The target was a helix-turn-helix domain-containing protein from Bacillus.

Target sequence: MGKQFEELAKEALQRKKYAMERDNGLSGNAPIPHDLWRRLIPIAREYEKGNVAIAQLYTYLLAYVNGRSDNDRYMSAFPSTDKIAEETGIGRNRIARLANVLEAVGLLETAYDYTLSRRNKLYYPQYYSELSEGEIRRRLDDLYGQSP

Starting antibody Fv, numbered sequentially along each chain: VH: DVQLQESGPSLVKPSQTLSLTCSVTGDSIIYAAWSWIRKFPGNRLEYMGYVDPSGVTFYNPSLKSRISITRDTSKNQYYLDLNSVTTEDTATYYCANGRLRYWGQGTLVTVSA VL: DIVLTQSPATLSVTPGNSVSLSCRASQSILPNLHWYQQKSHESPRLLIKFAAKLLSGIPSRFSGSGSGTDFTLSINSVETEDFGMYFCQQGISFPPTFGGGTKLEIK

In silico complex, binder last:
Amino acid sequence: MGKQFEELAKEALQRKKYAMERDNGLSGNAPIPHDLWRRLIPIAREYEKGNVAIAQLYTYLLAYVNGRSDNDRYMSAFPSTDKIAEETGIGRNRIARLANVLEAVGLLETAYDYTLSRRNKLYYPQYYSELSEGEIRRRLDDLYGQSP
Amino acid sequence: DVQLQESGPSLVKPSQTLSLTCSVTGDSIIYAAWSWIRKFPGNRLEYMGYVDPSGVTFYNPSLKSRISITRDTSKNQYYLDLNSVTTEDTATYYCANGRLRYWGQGTLVTVSA
Amino acid sequence: DIVLTQSPATLSVTPGNSVSLSCRASQSILPNLHWYQQKSHESPRLLIKFAAKLLSGIPSRFSGSGSGTDFTLSINSVETEDFGMYFCQQGISFPPTFGGGTKLEIK
Repeated sequence: MGKQFEELAKEALQRKKYAMERDNGLSGNAPIPHDLWRRLIPIAREYEKGNVAIAQLYTYLLAYVNGRSDNDRYMSAFPSTDKIAEETGIGRNRIARLANVLEAVGLLETAYDYTLSRRNKLYYPQYYSELSEGEIRRRLDDLYGQSP
Repeated sequence: DVQLQESGPSLVKPSQTLSLTCSVTGDSIIYAAWSWIRKFPGNRLEYMGYVDPSGVTFYNPSLKSRISITRDTSKNQYYLDLNSVTTEDTATYYCANGRLRYWGQGTLVTVSA
Repeated sequence: DIVLTQSPATLSVTPGNSVSLSCRASQSILPNLHWYQQKSHESPRLLIKFAAKLLSGIPSRFSGSGSGTDFTLSINSVETEDFGMYFCQQGISFPPTFGGGTKLEIK
């Protein structure tokens, strides 16, 4: 019992480490916070039922994060709005609103890169929200112009 | 609103362990990452490390294995232990959230014989 | 680690004049550069995130610019409350690192 179980546990741990550290094409992984579905989406849906789609945009952006998983809190993803729309099927105007909702709930930061003569939008998906429910509601109130 | 407060001894002898507590009020620590930063004499800031919402820790390599960050979610506190201190560890120690938006007031720790 | 070099080390200014503070990174950090103010006996206060995004409650005389390796914090018409230390901090690579600071003092 002890040795056979220990070997199975060692193998499972190694498979998890391998999956977490692969960096070749379509093999990467990113954690999704329980908070997304358990707290953040319910709050966002009070303002607009279609805000459930932040999960779609968020997981898409997580798939584009480049870098090492052991220090990823500052990594960026930068697909164009056209590429997001083409690959997800989300309308261009909805992408902007859903990104703003993700920012309001604390799962996304956006910024612009001006190193070229034109700006490029960067997305920094966050692995956790550090915002209290009160702060989230204040940000959503501002975004929607009033409370639900 | 989130508030952070450092506590612990202000004087530690060389070779001992520096131990600090950060008390967080206004929100639960289980939902975010929590950091320790220190400021040396001469105004140099050094990021020390953080603990994430799952309890996983990340440390500045400059501190090697001397640093430990832990938390007690039932007390809404997290802790810094820095082992084998020398006078070069004399600094003001700050706790802060993971994105360095909210900071404690800081506590000066002097390492002296 | 990514090195941030701030210049000048000290900047003396008469209130009402405008100033610019420089932060230069040892490699590209995109716009992932943040500015803090620290007055005597206070904790650092975040002024600007992501090079140019002014935090709520920060006076509009503060602004930030830059991307890649060269970044600037500008204060238009310095007020007496603005004197103190200013630090930049990169957030693209762990560990986060800070510049050595610029002391803004009265001339």

All structures and changes in binding described here were predicted, not measured.

## Round 1

Heavy-chain Y was changed to R at position 50, with light-chain K to Y at 49 and P to S at 96. Light-chain K49 had formed a salt bridge with target E109, P96 had grazed target R73, and heavy-chain Y50 had no lasting contact.

The sequence containing these changes was predicted to bind far more loosely and was discarded. No reliable complex emerged. Losing the positive charge beside target E109 was one plausible cause.

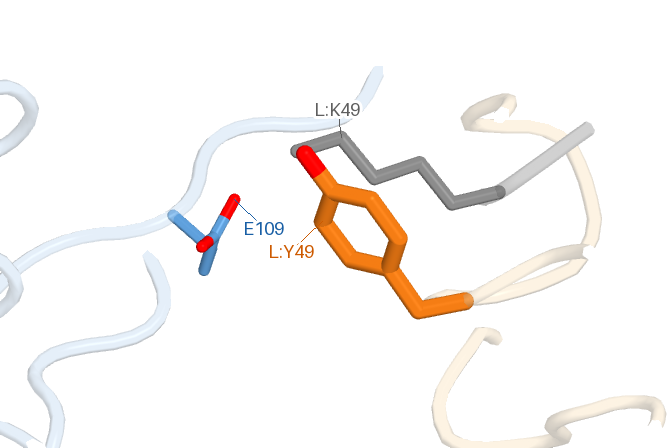
Light-chain K to Y at position 49 near target E109, with the old side chain gray, the new one orange and target residues blue. Each close-up shows one of several predicted models, with close polar atoms joined by dashes; the description keeps to bonds found in a majority of the models.

## Round 2

Heavy-chain A became G at position 32, with light-chain N to L at 32 and P to L at 96. The alanine had rested against target E130 and the asparagine against target Y124, while the proline had grazed target R73.

With these changes, predicted affinity fell, and the parent sequence stayed. Light-chain L32 contacted target Y74 and Y124, and L96 brushed Y74. Heavy-chain G32 only skimmed target Y128, S129 and E130, suggesting that removing the side chain cost useful packing.

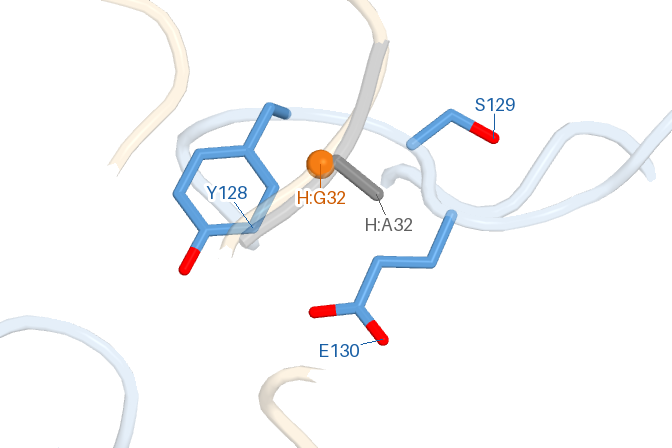
Heavy-chain A to G at position 32, with target Y128, S129 and E130.

## Round 3

The changes were heavy-chain Y to R at position 31 and A to S at 32, and light-chain L to G at 30. The tyrosine had lightly touched target D35, Y128 and S129, the alanine had met E130, and the leucine had leaned on L122.

The predicted binding outlook was positive, and this became the parent sequence. Heavy-chain S32 still met target E130, R31 lay against target R39 despite their like charges, and light-chain G30 grazed target D72. The benefit may have been indirect, since heavy-chain D1 gained a salt bridge to target R138 and light-chain N32 a hydrogen bond to target Y124.

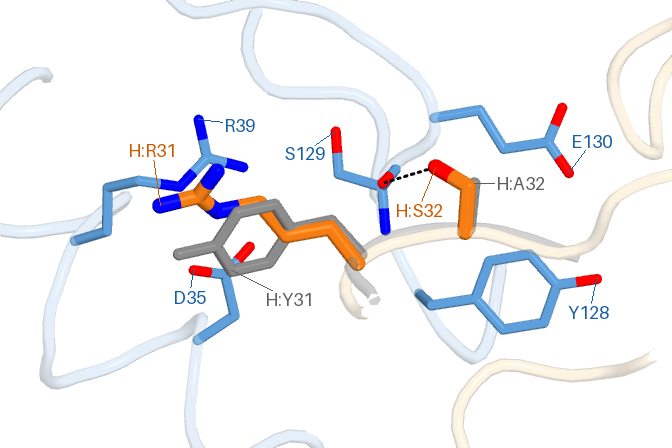
Heavy-chain Y to R at position 31 and A to S at 32, with target D35, R39, Y128, S129 and E130.

## Round 4

Heavy-chain A became P at position 33, and light-chain F became K at 94. The alanine had sat against target Y128, whereas the phenylalanine had no persistent partner in this parent sequence.

The resulting sequence was predicted to bind more tightly, and both changes were carried forward. Heavy-chain P33 kept the Y128 contact, and light-chain K94 remained unengaged. Heavy-chain S32 now reached target Y128, while R99 and R101 formed salt bridges with target E109 and E135, respectively. Proline restricts the backbone and may have steadied CDR-H1, though its effect was not isolated.

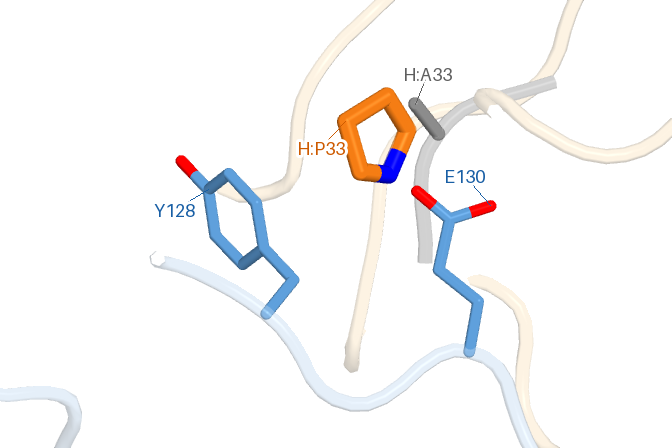
Heavy-chain A to P at position 33, with target Y128 and E130.

## Round 5

Heavy-chain D to N at position 52 accompanied light-chain G to D at 30 and I to F at 92. The aspartate had brushed target Y128 and the glycine D72, while the isoleucine had nestled against Y74 and M75.

Once these were introduced, computed affinity dropped sharply, and the variant was rejected. It could not be placed confidently on the target. Light-chain D30 may have been repelled by target D72 or D113, or the larger F92 may have fitted poorly.

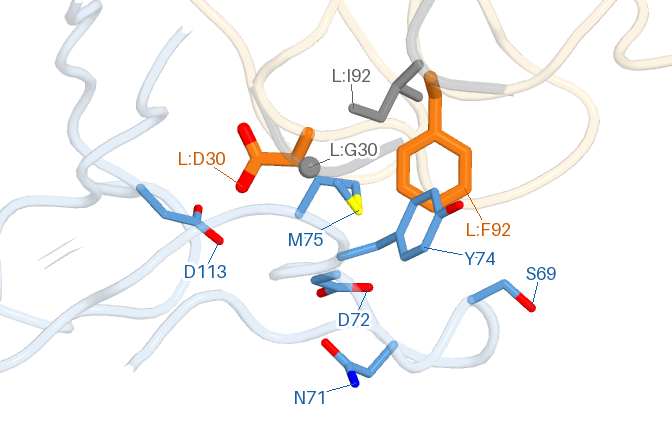
Light-chain I to F at position 92 and G to D at 30, overlaid on the parent pose with target S69, N71, D72, Y74, M75 and D113.

## Round 6

Heavy-chain S became T at position 32, with light-chain P to D at 31 and F to L at 50. The serine had contacted target Y128 and E130. The proline had covered target A111, L122 and Y124, and the phenylalanine E109, A111 and Y124.

The predicted outlook was strongly negative, so the parent sequence remained. No dependable pose was found. Putting a charge against this largely hydrophobic patch while removing an aromatic ring probably disrupted its packing.

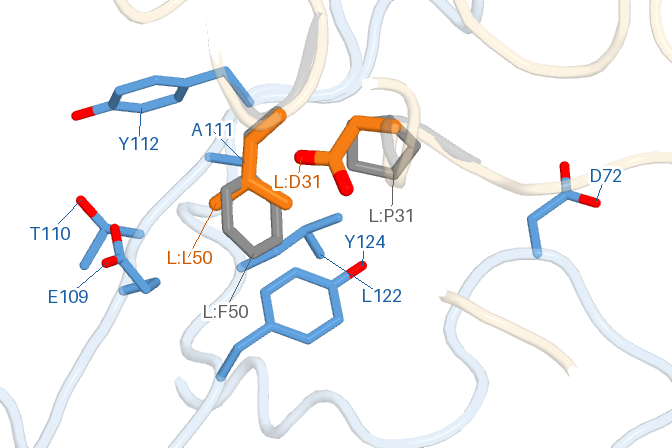
Light-chain P to D at position 31 and F to L at 50, overlaid on the parent pose with target D72, E109, T110, A111, Y112, L122 and Y124.

## Round 7

The heavy chain received S to A at position 32, P to A at 33 and R to Y at 101. The serine and proline had shared target Y128, with the serine also meeting E130. The arginine had paired with target E135 but lay near positively charged R139.

This sequence was predicted to bind about as tightly as the parent and was not adopted. Heavy-chain Y101 contacted target L131 and hydrogen-bonded to E109. Heavy-chain A32 kept only target E130, while A33 touched Y128 and bonded to E130 through its backbone. Light-chain K53 lost its salt bridge to target E109, so gains and losses may have cancelled.

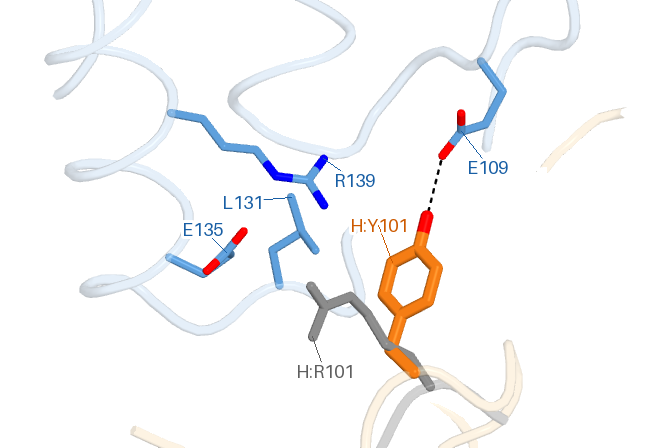
Heavy-chain R to Y at position 101, with target E109, L131, E135 and R139.

## Round 8

The changes were heavy-chain S to G at position 32 and Y to H at 102, and light-chain P to L at 31. The serine had met target Y128 and E130, the tyrosine had skimmed E130 to S132 and E135, and the proline had covered A111, L122 and Y124.

With these in place, predicted affinity fell steeply, and none was kept. Light-chain L31 preserved the proline's contacts and added a backbone hydrogen bond to target Y124. However, heavy-chain G32 only grazed target Y128, H102 lost touch, and G98 and R99 lost their bonds to target E130 and E109, respectively. A loosened heavy-chain grip was a likely contributor.

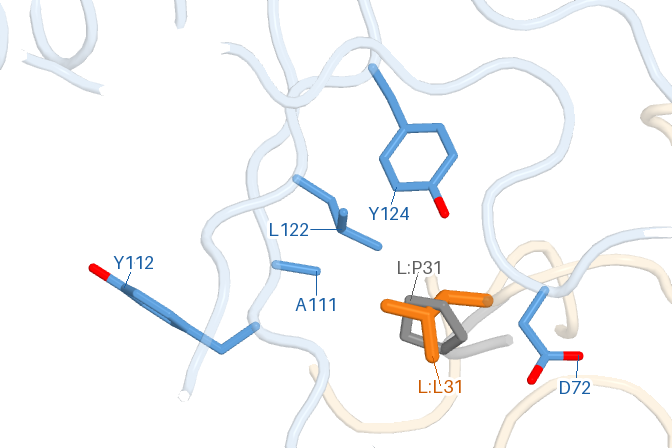
Light-chain P to L at position 31, with target D72, A111, Y112, L122 and Y124.

## Round 9

Heavy-chain G became N at position 98, and light-chain K became L at 53. The glycine's backbone had hydrogen-bonded to target E130. The lysine had formed salt bridges with target E103 and E109 and bonded to the T110 backbone.

The computed outlook was much poorer, and the parent sequence stood. The model gave no trustworthy complex. Leucine could supply none of the lysine's polar interactions, and asparagine may also have strained CDR-H3.

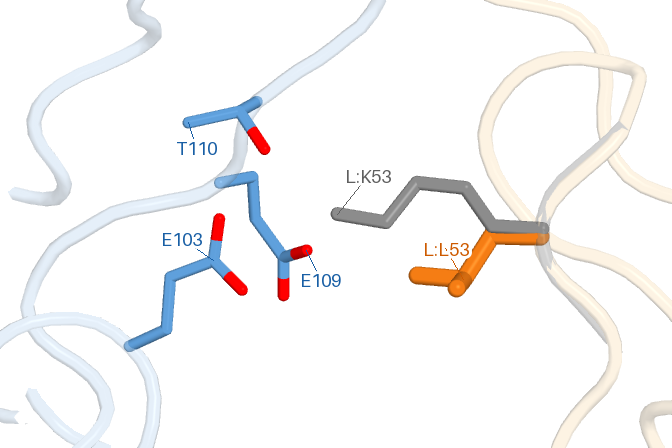
Light-chain K to L at position 53, overlaid on the parent pose with target E103, E109 and T110.

## Round 10

Heavy-chain I to S at position 30 and R to Y at 101 were combined with light-chain L to E at 55. Only the arginine had been steadily engaged, pairing with target E135 close to R139.

The sequence containing them was predicted to bind more tightly and became the parent. Heavy-chain Y101 lay against target E130 and L131 and hydrogen-bonded to the L131 backbone, while S30 made no lasting contact. Light-chain E55 formed a salt bridge with target R139, as did heavy-chain R31 with target D35. Exchanging a like charge near R139 for an opposite one probably helped, since Y101 had brought no net gain in the round 7 combination.

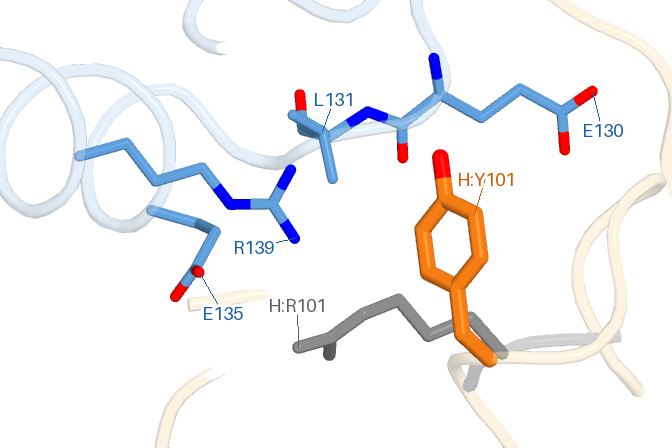
Heavy-chain R to Y at position 101, with target E130, L131, E135 and R139.

## Round 11

Heavy-chain D became F at position 52, and light-chain P became I at 31. The aspartate had grazed target Y128, and the proline had covered A111, L122 and Y124.

Modelled affinity declined with this pair, which was dropped. Heavy-chain F52 settled against target Y128, but P53 lost that contact and R31 left target D35. Light-chain I31 touched target D113 and L122 but missed A111 and Y124. The bulkier residues appeared to displace existing contacts.

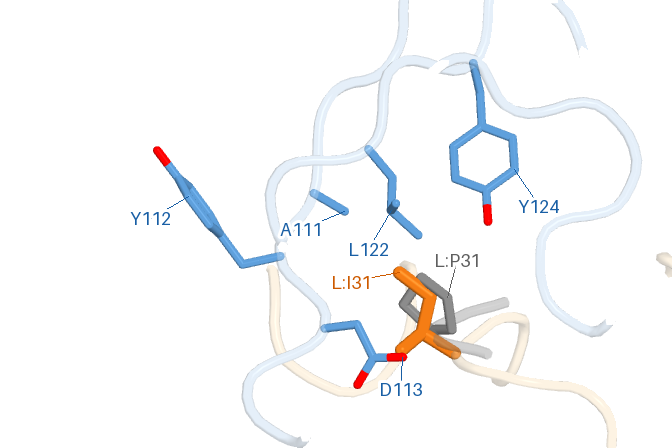
Light-chain P to I at position 31, with target A111, Y112, D113, L122 and Y124.

## Round 12

Heavy-chain R became H at position 31, and light-chain G became E at 30. The arginine had lain against target R39 and paired with D35, while the glycine had brushed D72.

The predicted outlook was markedly negative, leaving the parent sequence in place. Heavy-chain H31 retained only target R39. Light-chain E30 bonded to the target Y114 backbone but approached acidic D113, and light-chain S28 and S67 lost their hydrogen bonds to target D72 and D113, respectively. As in round 5, an acid at position 30 seemed ill suited to its acidic surroundings.

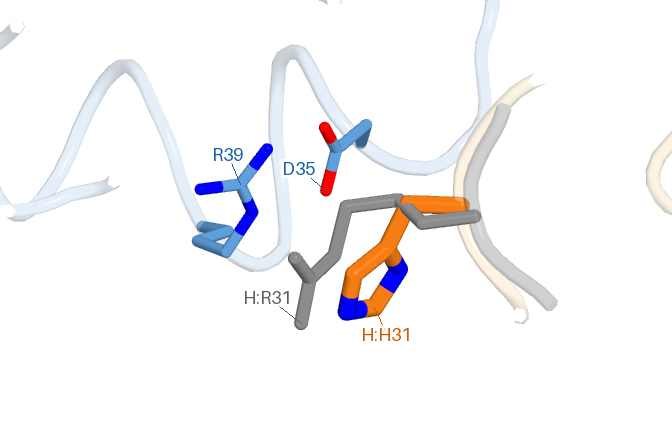
Heavy-chain R to H at position 31, with target D35 and R39.

## Round 13

Heavy-chain S to A at position 32 came with light-chain P to Q at 31 and S to Q at 56. The heavy-chain serine had met target Y128 and E130, the proline A111, L122 and Y124, and the light-chain serine, faintly, E135.

This sequence was predicted to bind more loosely and was set aside. Heavy-chain A32 kept the serine's contacts, and light-chain Q56 only skimmed target E135, R139 and D142. Light-chain Q31 traded the proline's packing for a hydrogen bond to the target Y112 backbone, probably a poor exchange. Heavy-chain R31 also lost target D35.

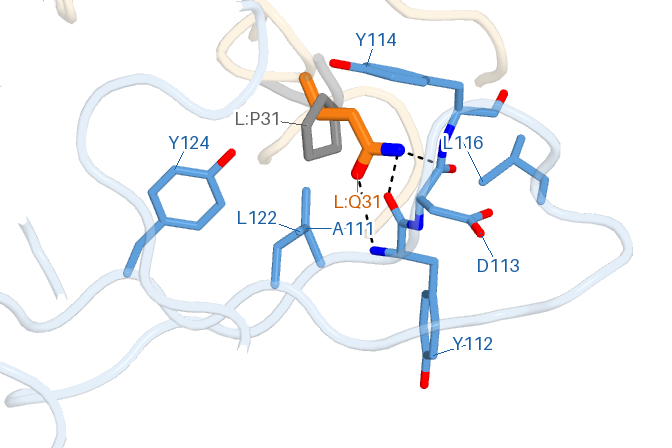
Light-chain P to Q at position 31, with target A111, Y112, D113, Y114, L116, L122 and Y124.

## Round 14

Heavy-chain Y became R at position 101, with light-chain S to H at 28 and K to A at 49. The tyrosine had engaged target E130 and L131, the serine had hydrogen-bonded to D72, and the lysine had paired with E109 near R139.

With these changes, predicted affinity fell, and the parent sequence was retained. Heavy-chain R101 still touched target L131 but lacked the backbone bond and lay near R139. Light-chain H28 merely grazed target D72, and A49 had no steady partner. Each change removed a polar interaction, so any could have contributed.

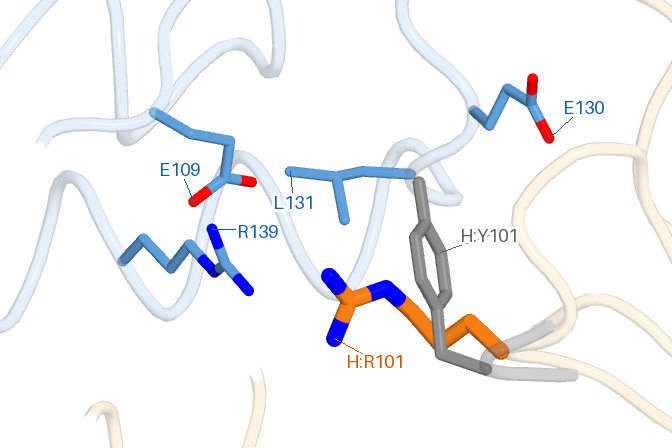
Heavy-chain Y to R at position 101, with target E109, E130, L131 and R139.

## Round 15

The changes were heavy-chain S to N at position 32 and Y to F at 101, and light-chain G to H at 30. The serine had met target Y128 and E130, the tyrosine had contacted E130 and L131 and bonded to the L131 backbone, and the glycine had brushed D72.

The predicted outlook was negative, and the changes were discarded. Heavy-chain F101 kept the packing but lost the hydrogen bond, suggesting a role for the tyrosine hydroxyl. Heavy-chain N32 lost target Y128, light-chain H30 grazed target Y112, and light-chain F50 and S67 lost target A111 and D113, respectively, so the cause remained uncertain.

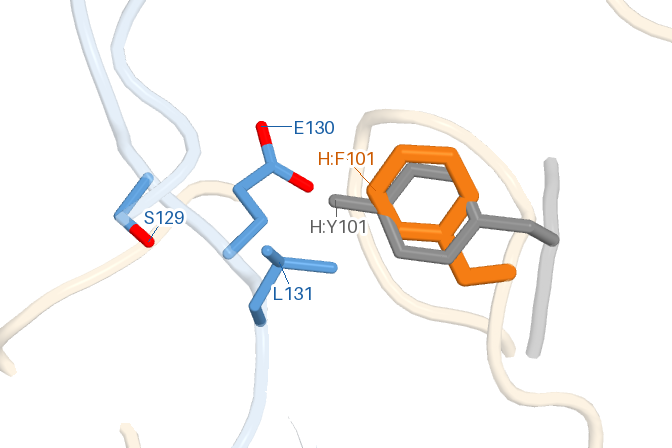
Heavy-chain Y to F at position 101, with target S129, E130 and L131.

## The final design

The best design came from round 10 and carried the changes of rounds 3, 4 and 10. It was predicted to bind far more tightly than the starting antibody, with a confidently modelled interface.

Final sequence: VH: DVQLQESGPSLVKPSQTLSLTCSVTGDSISRSPWSWIRKFPGNRLEYMGYVDPSGVTFYNPSLKSRISITRDTSKNQYYLDLNSVTTEDTATYYCANGRLYYWGQGTLVTVSA VL: DIVLTQSPATLSVTPGNSVSLSCRASQSIGPNLHWYQQKSHESPRLLIKFAAKLESGIPSRFSGSGSGTDFTLSINSVETEDFGMYFCQQGISKPPTFGGGTKLEIK

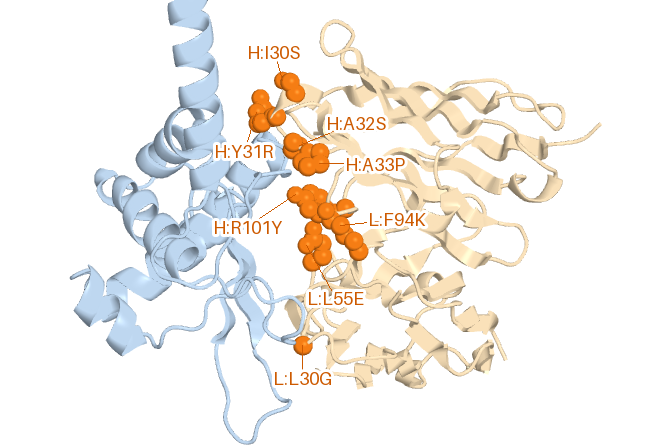
The final complex, with the target pale blue, the binder pale orange and side chains differing from the start as orange spheres.

Because changes were always tested together, the preferences at single positions were inferences. Along target Y128 to S132, the predictions favored small side chains at heavy-chain 32 and 33, best as S and P, with G98 bonding to target E130 and the hydroxyl-bearing ring of Y101 against target L131. The hydrophobic patch of target A111, L122 and Y124 suited compact light-chain P31 and aromatic F50.

Around these contacts, the predictions favored complementary charges: light-chain K49 and K53 and heavy-chain R99 by target E109, with K53 also reaching E103, heavy-chain R31 by target D35, and light-chain E55 by target R139. They disfavored acids at light-chain 30, replacing light-chain P31, removing either light-chain lysine, and using glycine or anything larger than serine at heavy-chain 32.